# Shaping a nanobody interface with Gar1

Gar1 is a protein of the H/ACA RNA-protein complex, which converts uridine in RNA to pseudouridine. The target here comes from Nitrososphaerota, and the site combines its N-terminal segment, a loop bearing acidic residues and a leucine, and neighbouring strands.

Target sequence: MSKLKRGPVFLGILLHNVGNEAVLKGKAVPRLGVKAYDEELNDVGYVTNIFGPVNSHFVAIKLTTDKKYPQGSKFYIME

Starting nanobody: DVQLVESGGGLVQPGGSLRLSCAASGRTSDVGSMGWFRQAPGKEREFVVAISRSGRTKDAVSLEGRFTISRDNAKNTVYLQINSLRPEDTAVYYCASTDWDSDVIPKKAEFFDYWGQGTLVTVSS

Folding the sequences together gives this model.
């Protein structure tokens, strides 16, 4: 079995914020608590929730950074 | 284990060009994105350019496209073409590799797991 990792995996795109949490339209289904990264691979926080319909889920990230992200920003997790 | 070996460093005149090579050996199936960092005397190591397994590239914007990377996956080798050399390009150039297949290319050294010993490029003043 190869030891090559998947690396950064596209998590979803920013729809809007609710308080200090970013709500994404999800692509990947992460484990709760995993670190989230922006497109430059800066640590921006961690996954707190996955919700919505089975085939159209949303992901919440608690932001631990002061950087502001426009709607449509891409976020990643490391695998 | 993965080993990265740089070659091609040397003394060049301002305005000149130089081509560096980095060959990966050992467990090359574990080699992800490959790229180059450099460290000038008294400065921190900085990102120069990298290329993913699929051939996507990312470069440092401040280098104004003077640094071009290419990759030969069959030879597990990357090449760095440096054009229009300036005295401030004097540095030790390090080859580095991630251990991942993703086309996302990091600029931060902490994401590169394999490192070469470096090759010195000196641009005369």

All structures and changes in binding described here are computed predictions, and none has been measured. Numbering runs sequentially along each chain instead of following an antibody scheme. Target residues are always marked as Gar1's or the target's, and all others belong to the nanobody.

Initially, CDR3 runs alongside Gar1 Lys5 to Pro8, forming backbone hydrogen bonds, and reaches across to Gar1 Leu41 and Asn42. CDR1 and CDR2 meet Gar1 Lys3 and Leu4. Each candidate is built from, and compared with, the incumbent, the best design so far.

## The surface around Gar1 Pro8 and Leu41, and its rim

The first candidate combines R53K and K108H. Arg53 in CDR2 rests against Gar1 Leu4, while Lys108 in CDR3 hydrogen-bonds to Gar1 Asn42. Predicted affinity falls sharply. The nanobody cannot be placed reliably on the target, so there are no new contacts to show which substitution is responsible.

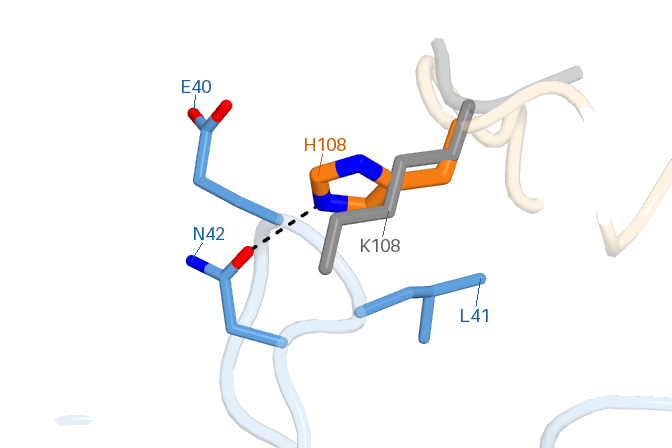
K108H is shown beside Gar1 Glu40, Leu41 and Asn42, with the old side chain gray, the new one orange and target residues blue. Only one of the repeated predictions is pictured each time, with dashes for its possible hydrogen bonds; a bond that most other predictions lack is treated as absent in the text.

Next come V31I and W100Y. Val31 only grazes Gar1 Leu4, whereas Trp100 lies across Gar1 Lys5, Gly7, Pro8, Leu41 and Met78. This candidate comes out behind in the prediction. Ile31 remains peripheral, and Tyr100 keeps the tryptophan's partners except Gar1 Leu41. Nearby, Asp101 loses its backbone hydrogen bond to Gar1 Lys5. The smaller ring may span this surface less well, although Ile31 could contribute.

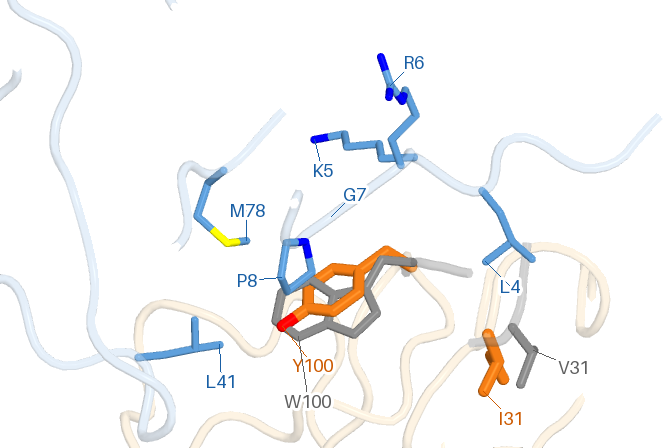
W100Y and V31I are shown with Gar1 Leu4 to Pro8, Leu41 and Met78.

W100Y is then paired with K108R, changing both the ring that spans Gar1 Pro8 and Leu41 and the hydrogen-bond donor to Gar1 Asn42. The modelled interaction gets much weaker, and no dependable binding geometry emerges. The result fits a preference for tryptophan at position 100 without isolating it.

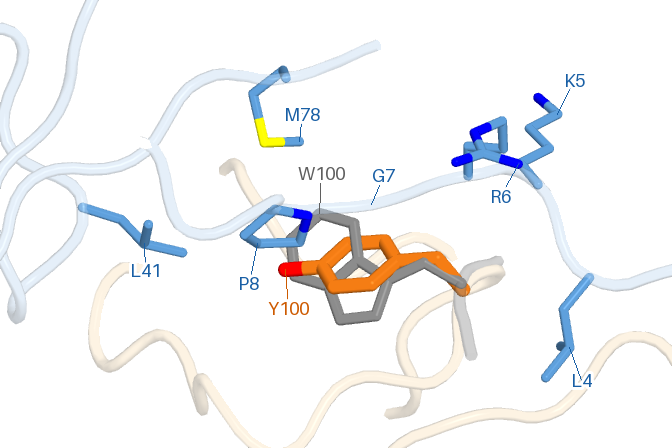
W100Y is shown among Gar1 Lys5, Gly7, Pro8, Leu41 and Met78.

Another candidate joins K108R to P106Y. Lys108 bonds to Gar1 Asn42, and Pro106 sits at the very edge of Gar1 Leu41. The pair is predicted to be very harmful, leaving the arrangement of the complex uncertain. A bulky tyrosine may be hard to accommodate in this part of CDR3.

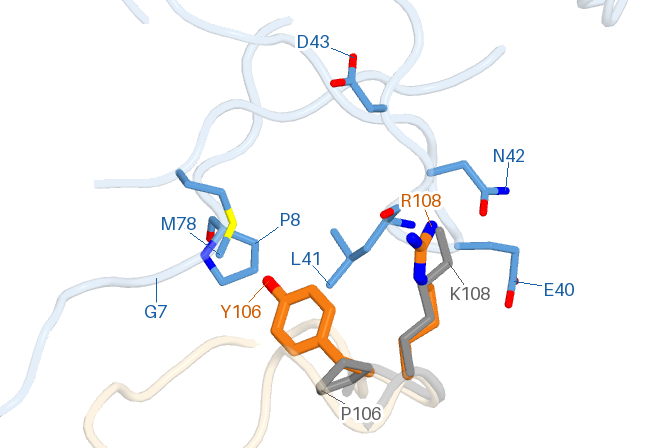
K108R and P106Y are overlaid on the earlier design's pose, near Gar1 Pro8 and Glu40 to Asp43.

R27S alters a CDR1 arginine with no persistent target contact, and V104A shortens a valine nestled against Gar1 Pro8, Leu41 and Tyr76. The candidate is inferior by the score. Ala104 retains those neighbours and Arg56 gains a salt bridge to Gar1 Glu39, but Trp100 leaves Gar1 Met78 and the backbone bond between Asp101 and Gar1 Lys5 disappears. Alanine plausibly fills the hydrophobic patch less fully and lets the nanobody shift.

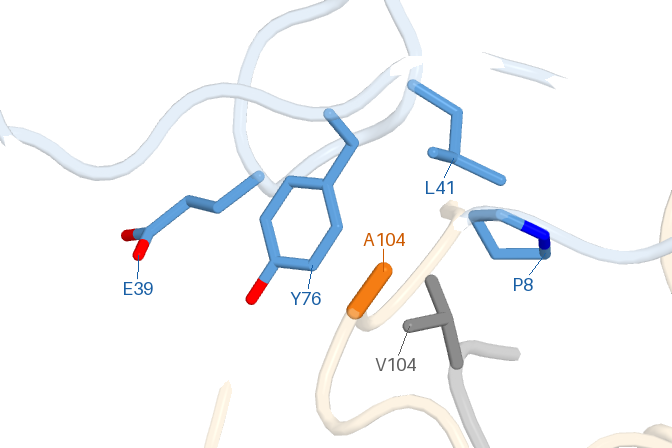
V104A is shown with Gar1 Pro8, Glu39, Leu41 and Tyr76.

S29G and F111P replace a serine that skims Gar1 Ser2 and Leu4 and a phenylalanine that leans on Gar1 Leu41 and Met78. Predicted affinity falls steeply, and the model settles on no clear complex. Proline removes the aromatic ring and restricts the backbone, either of which could disturb CDR3.

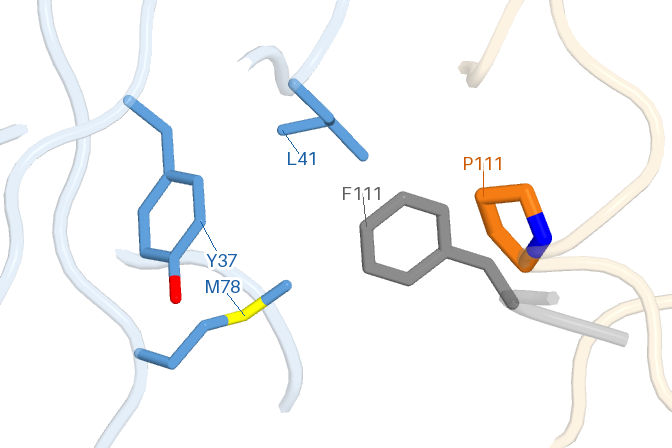
F111P is shown beside Gar1 Tyr37, Leu41 and Met78.

With R53L and P106L, leucines replace the arginine lying against Gar1 Leu4 and the proline bordering Gar1 Leu41. This candidate comes out far behind in the prediction. Its placement is too uncertain for contacts to explain why, but adding hydrophobic residues near target leucines is evidently no guarantee of a gain.

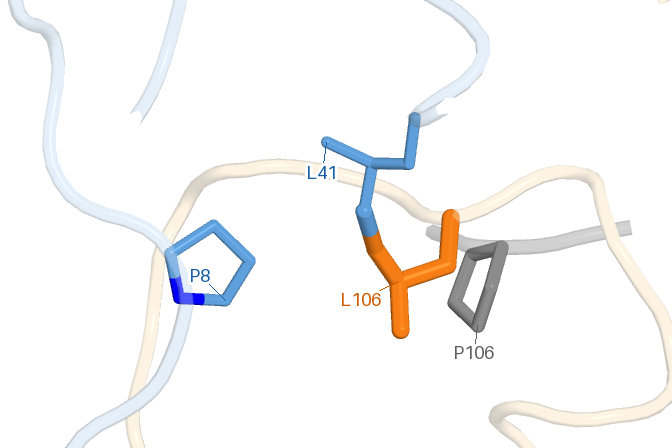
P106L is shown near Gar1 Pro8 and Leu41.

G32V, at a glycine in faint contact with Gar1 Leu4, is tested with F111P, at the ring covering Gar1 Leu41 and Met78. The modelled interaction becomes far weaker, with no trustworthy structure. Both candidates containing Pro111 fare alike, which casts suspicion on the proline without clearing its partners.

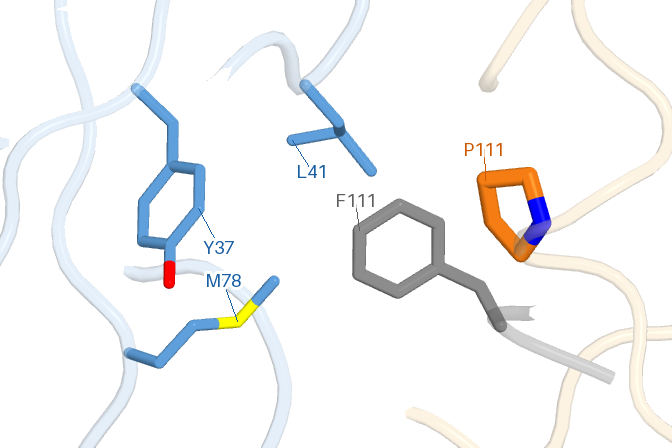
F111P is shown facing Gar1 Tyr37, Leu41 and Met78.

V104I and F111L exchange the valine touching Gar1 Pro8, Leu41 and Tyr76 and the phenylalanine touching Gar1 Leu41 and Met78. Together they are predicted to be harmless but bring no clear gain, so the starting design remains the incumbent. Ile104 keeps Gar1 Pro8 and Tyr76, while Leu111 keeps Gar1 Leu41. These positions appear to tolerate some variation in hydrophobic shape.

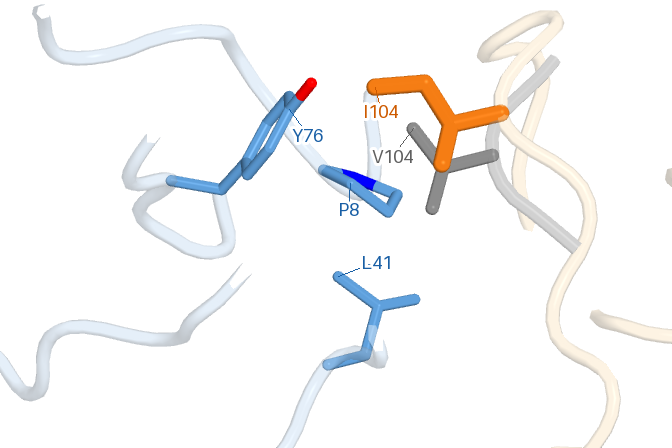
V104I is shown with Gar1 Pro8, Leu41 and Tyr76.

## Gar1's basic N-terminal segment

Asp99 lies against Gar1 Lys5, making both a backbone hydrogen bond and a salt bridge, and Lys108 bonds to Gar1 Asn42. D99I and K108L make both side chains nonpolar. The result is greatly inferior by the score and yields no reliable pose. A likely reason is that neither new side chain can supply the polar interaction it replaces.

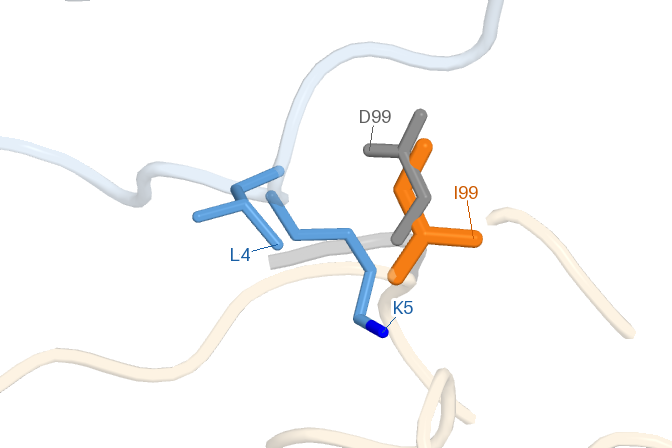
D99I is shown next to Gar1 Leu4 and Lys5.

R27K and G32A both lie in CDR1, where Arg27 has no lasting target partner and Gly32 just reaches Gar1 Leu4. Predicted affinity drops a long way, and no credible complex is available to explain it. Since alanine and valine at position 32 both accompany large losses, the loop may need glycine's small size or backbone freedom.

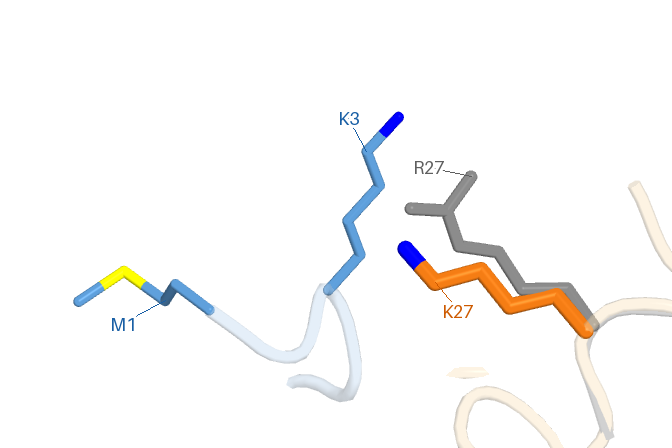
R27K is overlaid on the earlier design's pose, near Gar1 Met1 and Lys3.

The next candidate carries D101Y and K107R. Asp101 contacts Gar1 Leu4 and pairs its backbone with Gar1 Lys5, while Lys107 scarcely meets Gar1 Glu40. Predicted affinity rises, and both substitutions enter the incumbent. Tyr101 preserves the backbone bond and lies along Gar1 Leu4, Lys5 and Arg6, while Arg107 forms a salt bridge with Gar1 Glu40. Lysine and arginine have long aliphatic stems that can support an aromatic ring, so the added packing, the salt bridge or both may account for the gain.

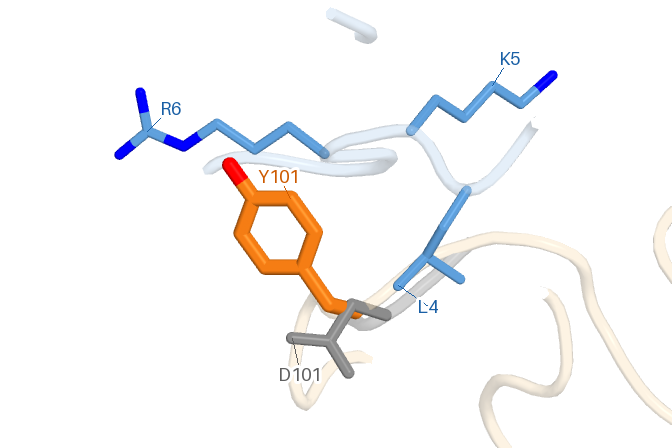
D101Y is shown alongside Gar1 Leu4, Lys5 and Arg6.

On this background, D99G replaces the aspartate paired with Gar1 Lys5, and F111M replaces the ring over Gar1 Leu41 and Met78. The modelled interaction gets weaker. Gly99 makes only marginal contact, Met111 reaches Gar1 Leu41 alone, and Asp30 loses contacts with Gar1 Ser2 and Lys3. Losing the interactions at position 99 may loosen the hold on the adjoining N-terminus.

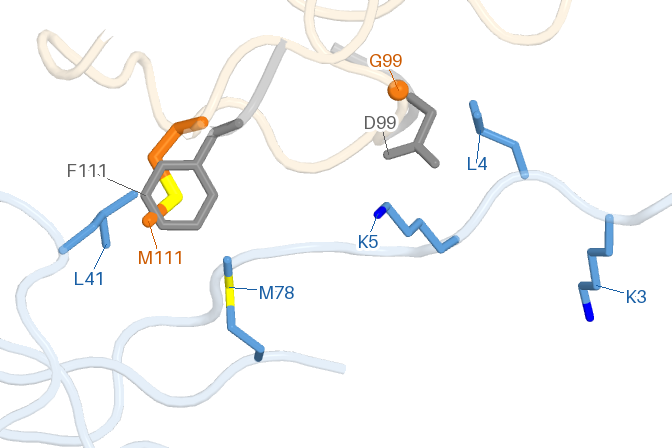
D99G and F111M are shown with Gar1 Lys3 to Lys5, Leu41 and Met78.

## The Gar1 loop from Glu40 to Asn42

R107K and K108R swap the neighbouring basic residues that engage Gar1 Glu40 and Asn42, respectively. Predicted affinity is essentially unchanged, and the incumbent stays. Lys107 gives up the salt bridge, while Arg108 bonds to Gar1 Asn42 and to the backbone of Gar1 Glu40 and Leu41. These effects may offset each other. Arg108 is tolerable here, which suggests that its partners, W100Y and P106Y, contribute to the earlier losses.

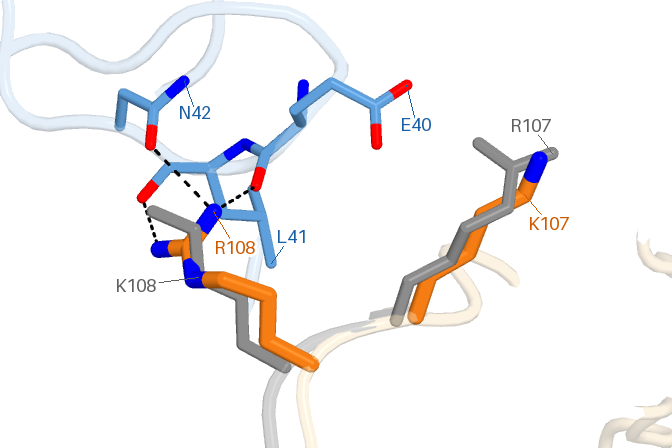
K108R and R107K are shown beside Gar1 Glu40, Leu41 and Asn42.

R53N and R107P replace the arginines that rest on Gar1 Leu4 and pair with Gar1 Glu40. The combination is predicted to be strongly harmful. Both new residues are almost out of contact, and although Pro106 now meets Gar1 Leu41, Asp30 loses interactions with Gar1 Ser2 and Lys3. Lost reach and charge are plausible causes, and proline may also distort CDR3.

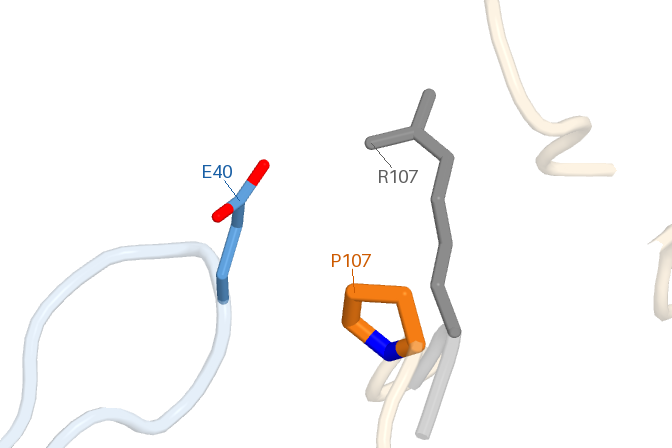
R107P is shown near Gar1 Glu40.

S29N and F111Y alter the serine lightly touching Gar1 Ser2 and Leu4 and the phenylalanine seated on Gar1 Leu41 and Met78. This candidate comes out ahead in the prediction and becomes the incumbent. Asn29 stays marginal, whereas Tyr111 retains the ring's contacts and adds a hydrogen bond to the backbone of Gar1 Leu41. That bond is the most visible explanation, though neither substitution is tested alone.

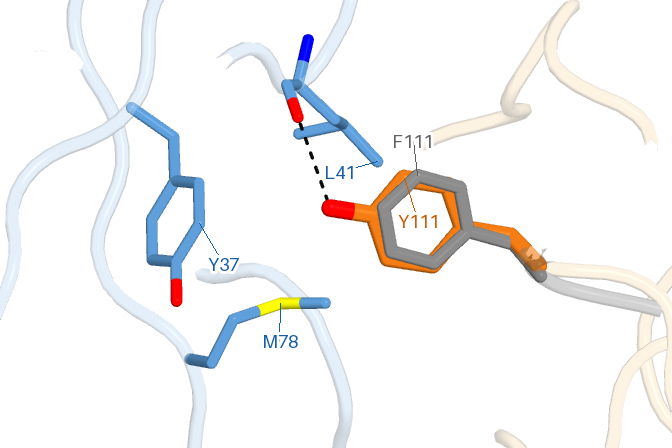
F111Y is shown with Gar1 Tyr37, Leu41 and Met78.

P106A changes the proline at the fringe of Gar1 Leu41, and F112Y changes a residue with no consistent target contact. The candidate is superior by the score, so both substitutions are carried forward. Neither new side chain gains a contact. Elsewhere, Asn29 forms a backbone hydrogen bond to Gar1 Ser2 and Lys58 a salt bridge with Gar1 Glu40, while Trp100 loses Gar1 Met78. The benefit may be indirect, through a small adjustment in how the loops sit.

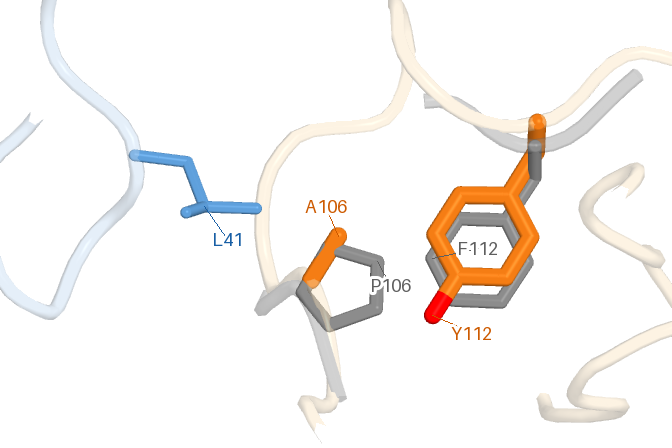
P106A and F112Y are shown with Gar1 Leu41.

## Where CDR1 and CDR3 meet Gar1 Leu4 and Lys5

V31I enlarges the valine that brushes Gar1 Leu4, and D99K replaces the salt-bridge partner of Gar1 Lys5. Predicted affinity falls greatly. Ile31 has no stable contact, and Lys99 keeps the backbone bond and touches Gar1 Lys3 but loses the salt bridge. CDR1 also sheds hydrogen bonds to Gar1 Met1, Ser2 and Lys3. A positive charge probably suits this basic segment poorly, and the isoleucine and glycine variants likewise point to a preference for aspartate.

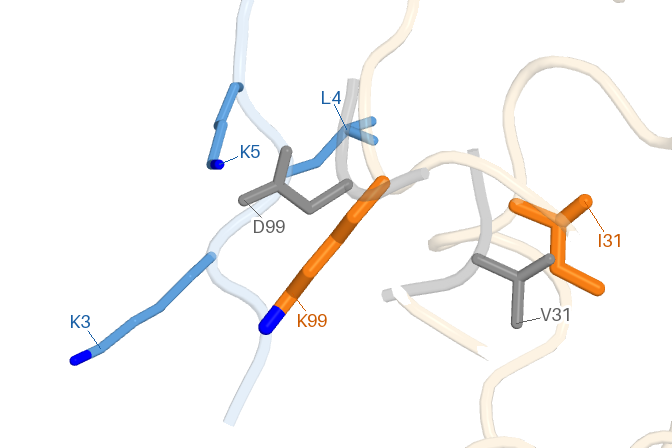
D99K and V31I are shown beside Gar1 Lys3, Leu4 and Lys5.

V31F places a ring at the same lightly engaged position near Gar1 Leu4, while Y101D restores aspartate where tyrosine lies along Gar1 Leu4 to Arg6. The modelled interaction gets much weaker. Phe31 still hardly reaches the target, and Asp101 keeps only its contact with Gar1 Leu4 and its backbone bond. Asp113 gains a salt bridge to Gar1 Lys5, but CDR1 loses hydrogen bonds to Gar1 Met1 and Ser2. This supports a role for Tyr101, although Phe31 may share responsibility.

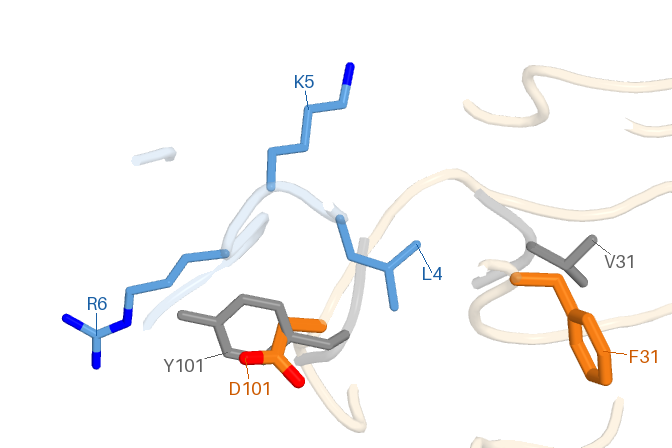
Y101D and V31F are shown with Gar1 Leu4, Lys5 and Arg6.

## The interface as a whole

The best design carries S29N, D101Y, P106A, K107R, F111Y and F112Y. Its predicted affinity is far above that of the starting nanobody, and its interface is modelled with confidence.

Final nanobody: DVQLVESGGGLVQPGGSLRLSCAASGRTNDVGSMGWFRQAPGKEREFVVAISRSGRTKDAVSLEGRFTISRDNAKNTVYLQINSLRPEDTAVYYCASTDWYSDVIARKAEYYDYWGQGTLVTVSS

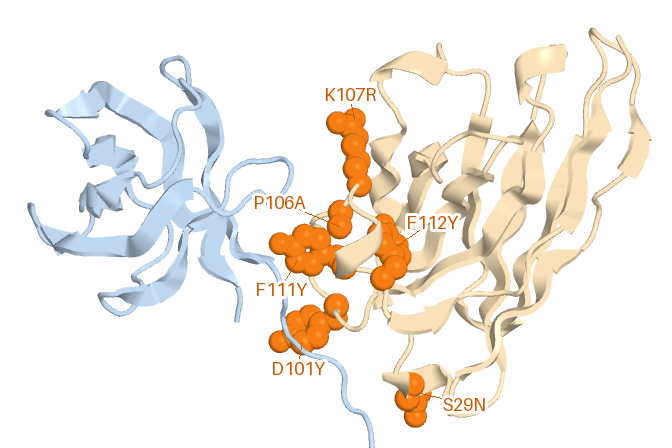
The whole final complex is shown with Gar1 pale blue, the nanobody pale orange and side chains that differ from the start as orange spheres.

Along Gar1's N-terminal segment, the predictions favor a CDR3 whose positions 99, 101 and 102 pair with the backbone of Gar1 Lys5 and Arg6. The preferred side chains are aspartate at 99 for the charge of Gar1 Lys5, tryptophan at 100 to span Gar1 Pro8 and Leu41, and tyrosine at 101 to cover Gar1 Leu4 to Arg6. Arg27, Asn29 and Asp30 hydrogen-bond to the tip of the target chain, while Arg53 rests on Gar1 Leu4.

Around Gar1 Leu41, they favor valine or isoleucine at 104 and a sizeable hydrophobic group at 111, ideally a tyrosine that can also bond to the target backbone. Basic residues at 58, 107 and 108 complement Gar1 Glu40 and Asn42.

The predictions argue against replacing Asp99 or Arg53, shrinking Trp100 or Val104, enlarging Gly32, adding bulk at 106, and placing proline at 107 or 111. Because every candidate changes two residues, each of these preferences is an inference from paired substitutions.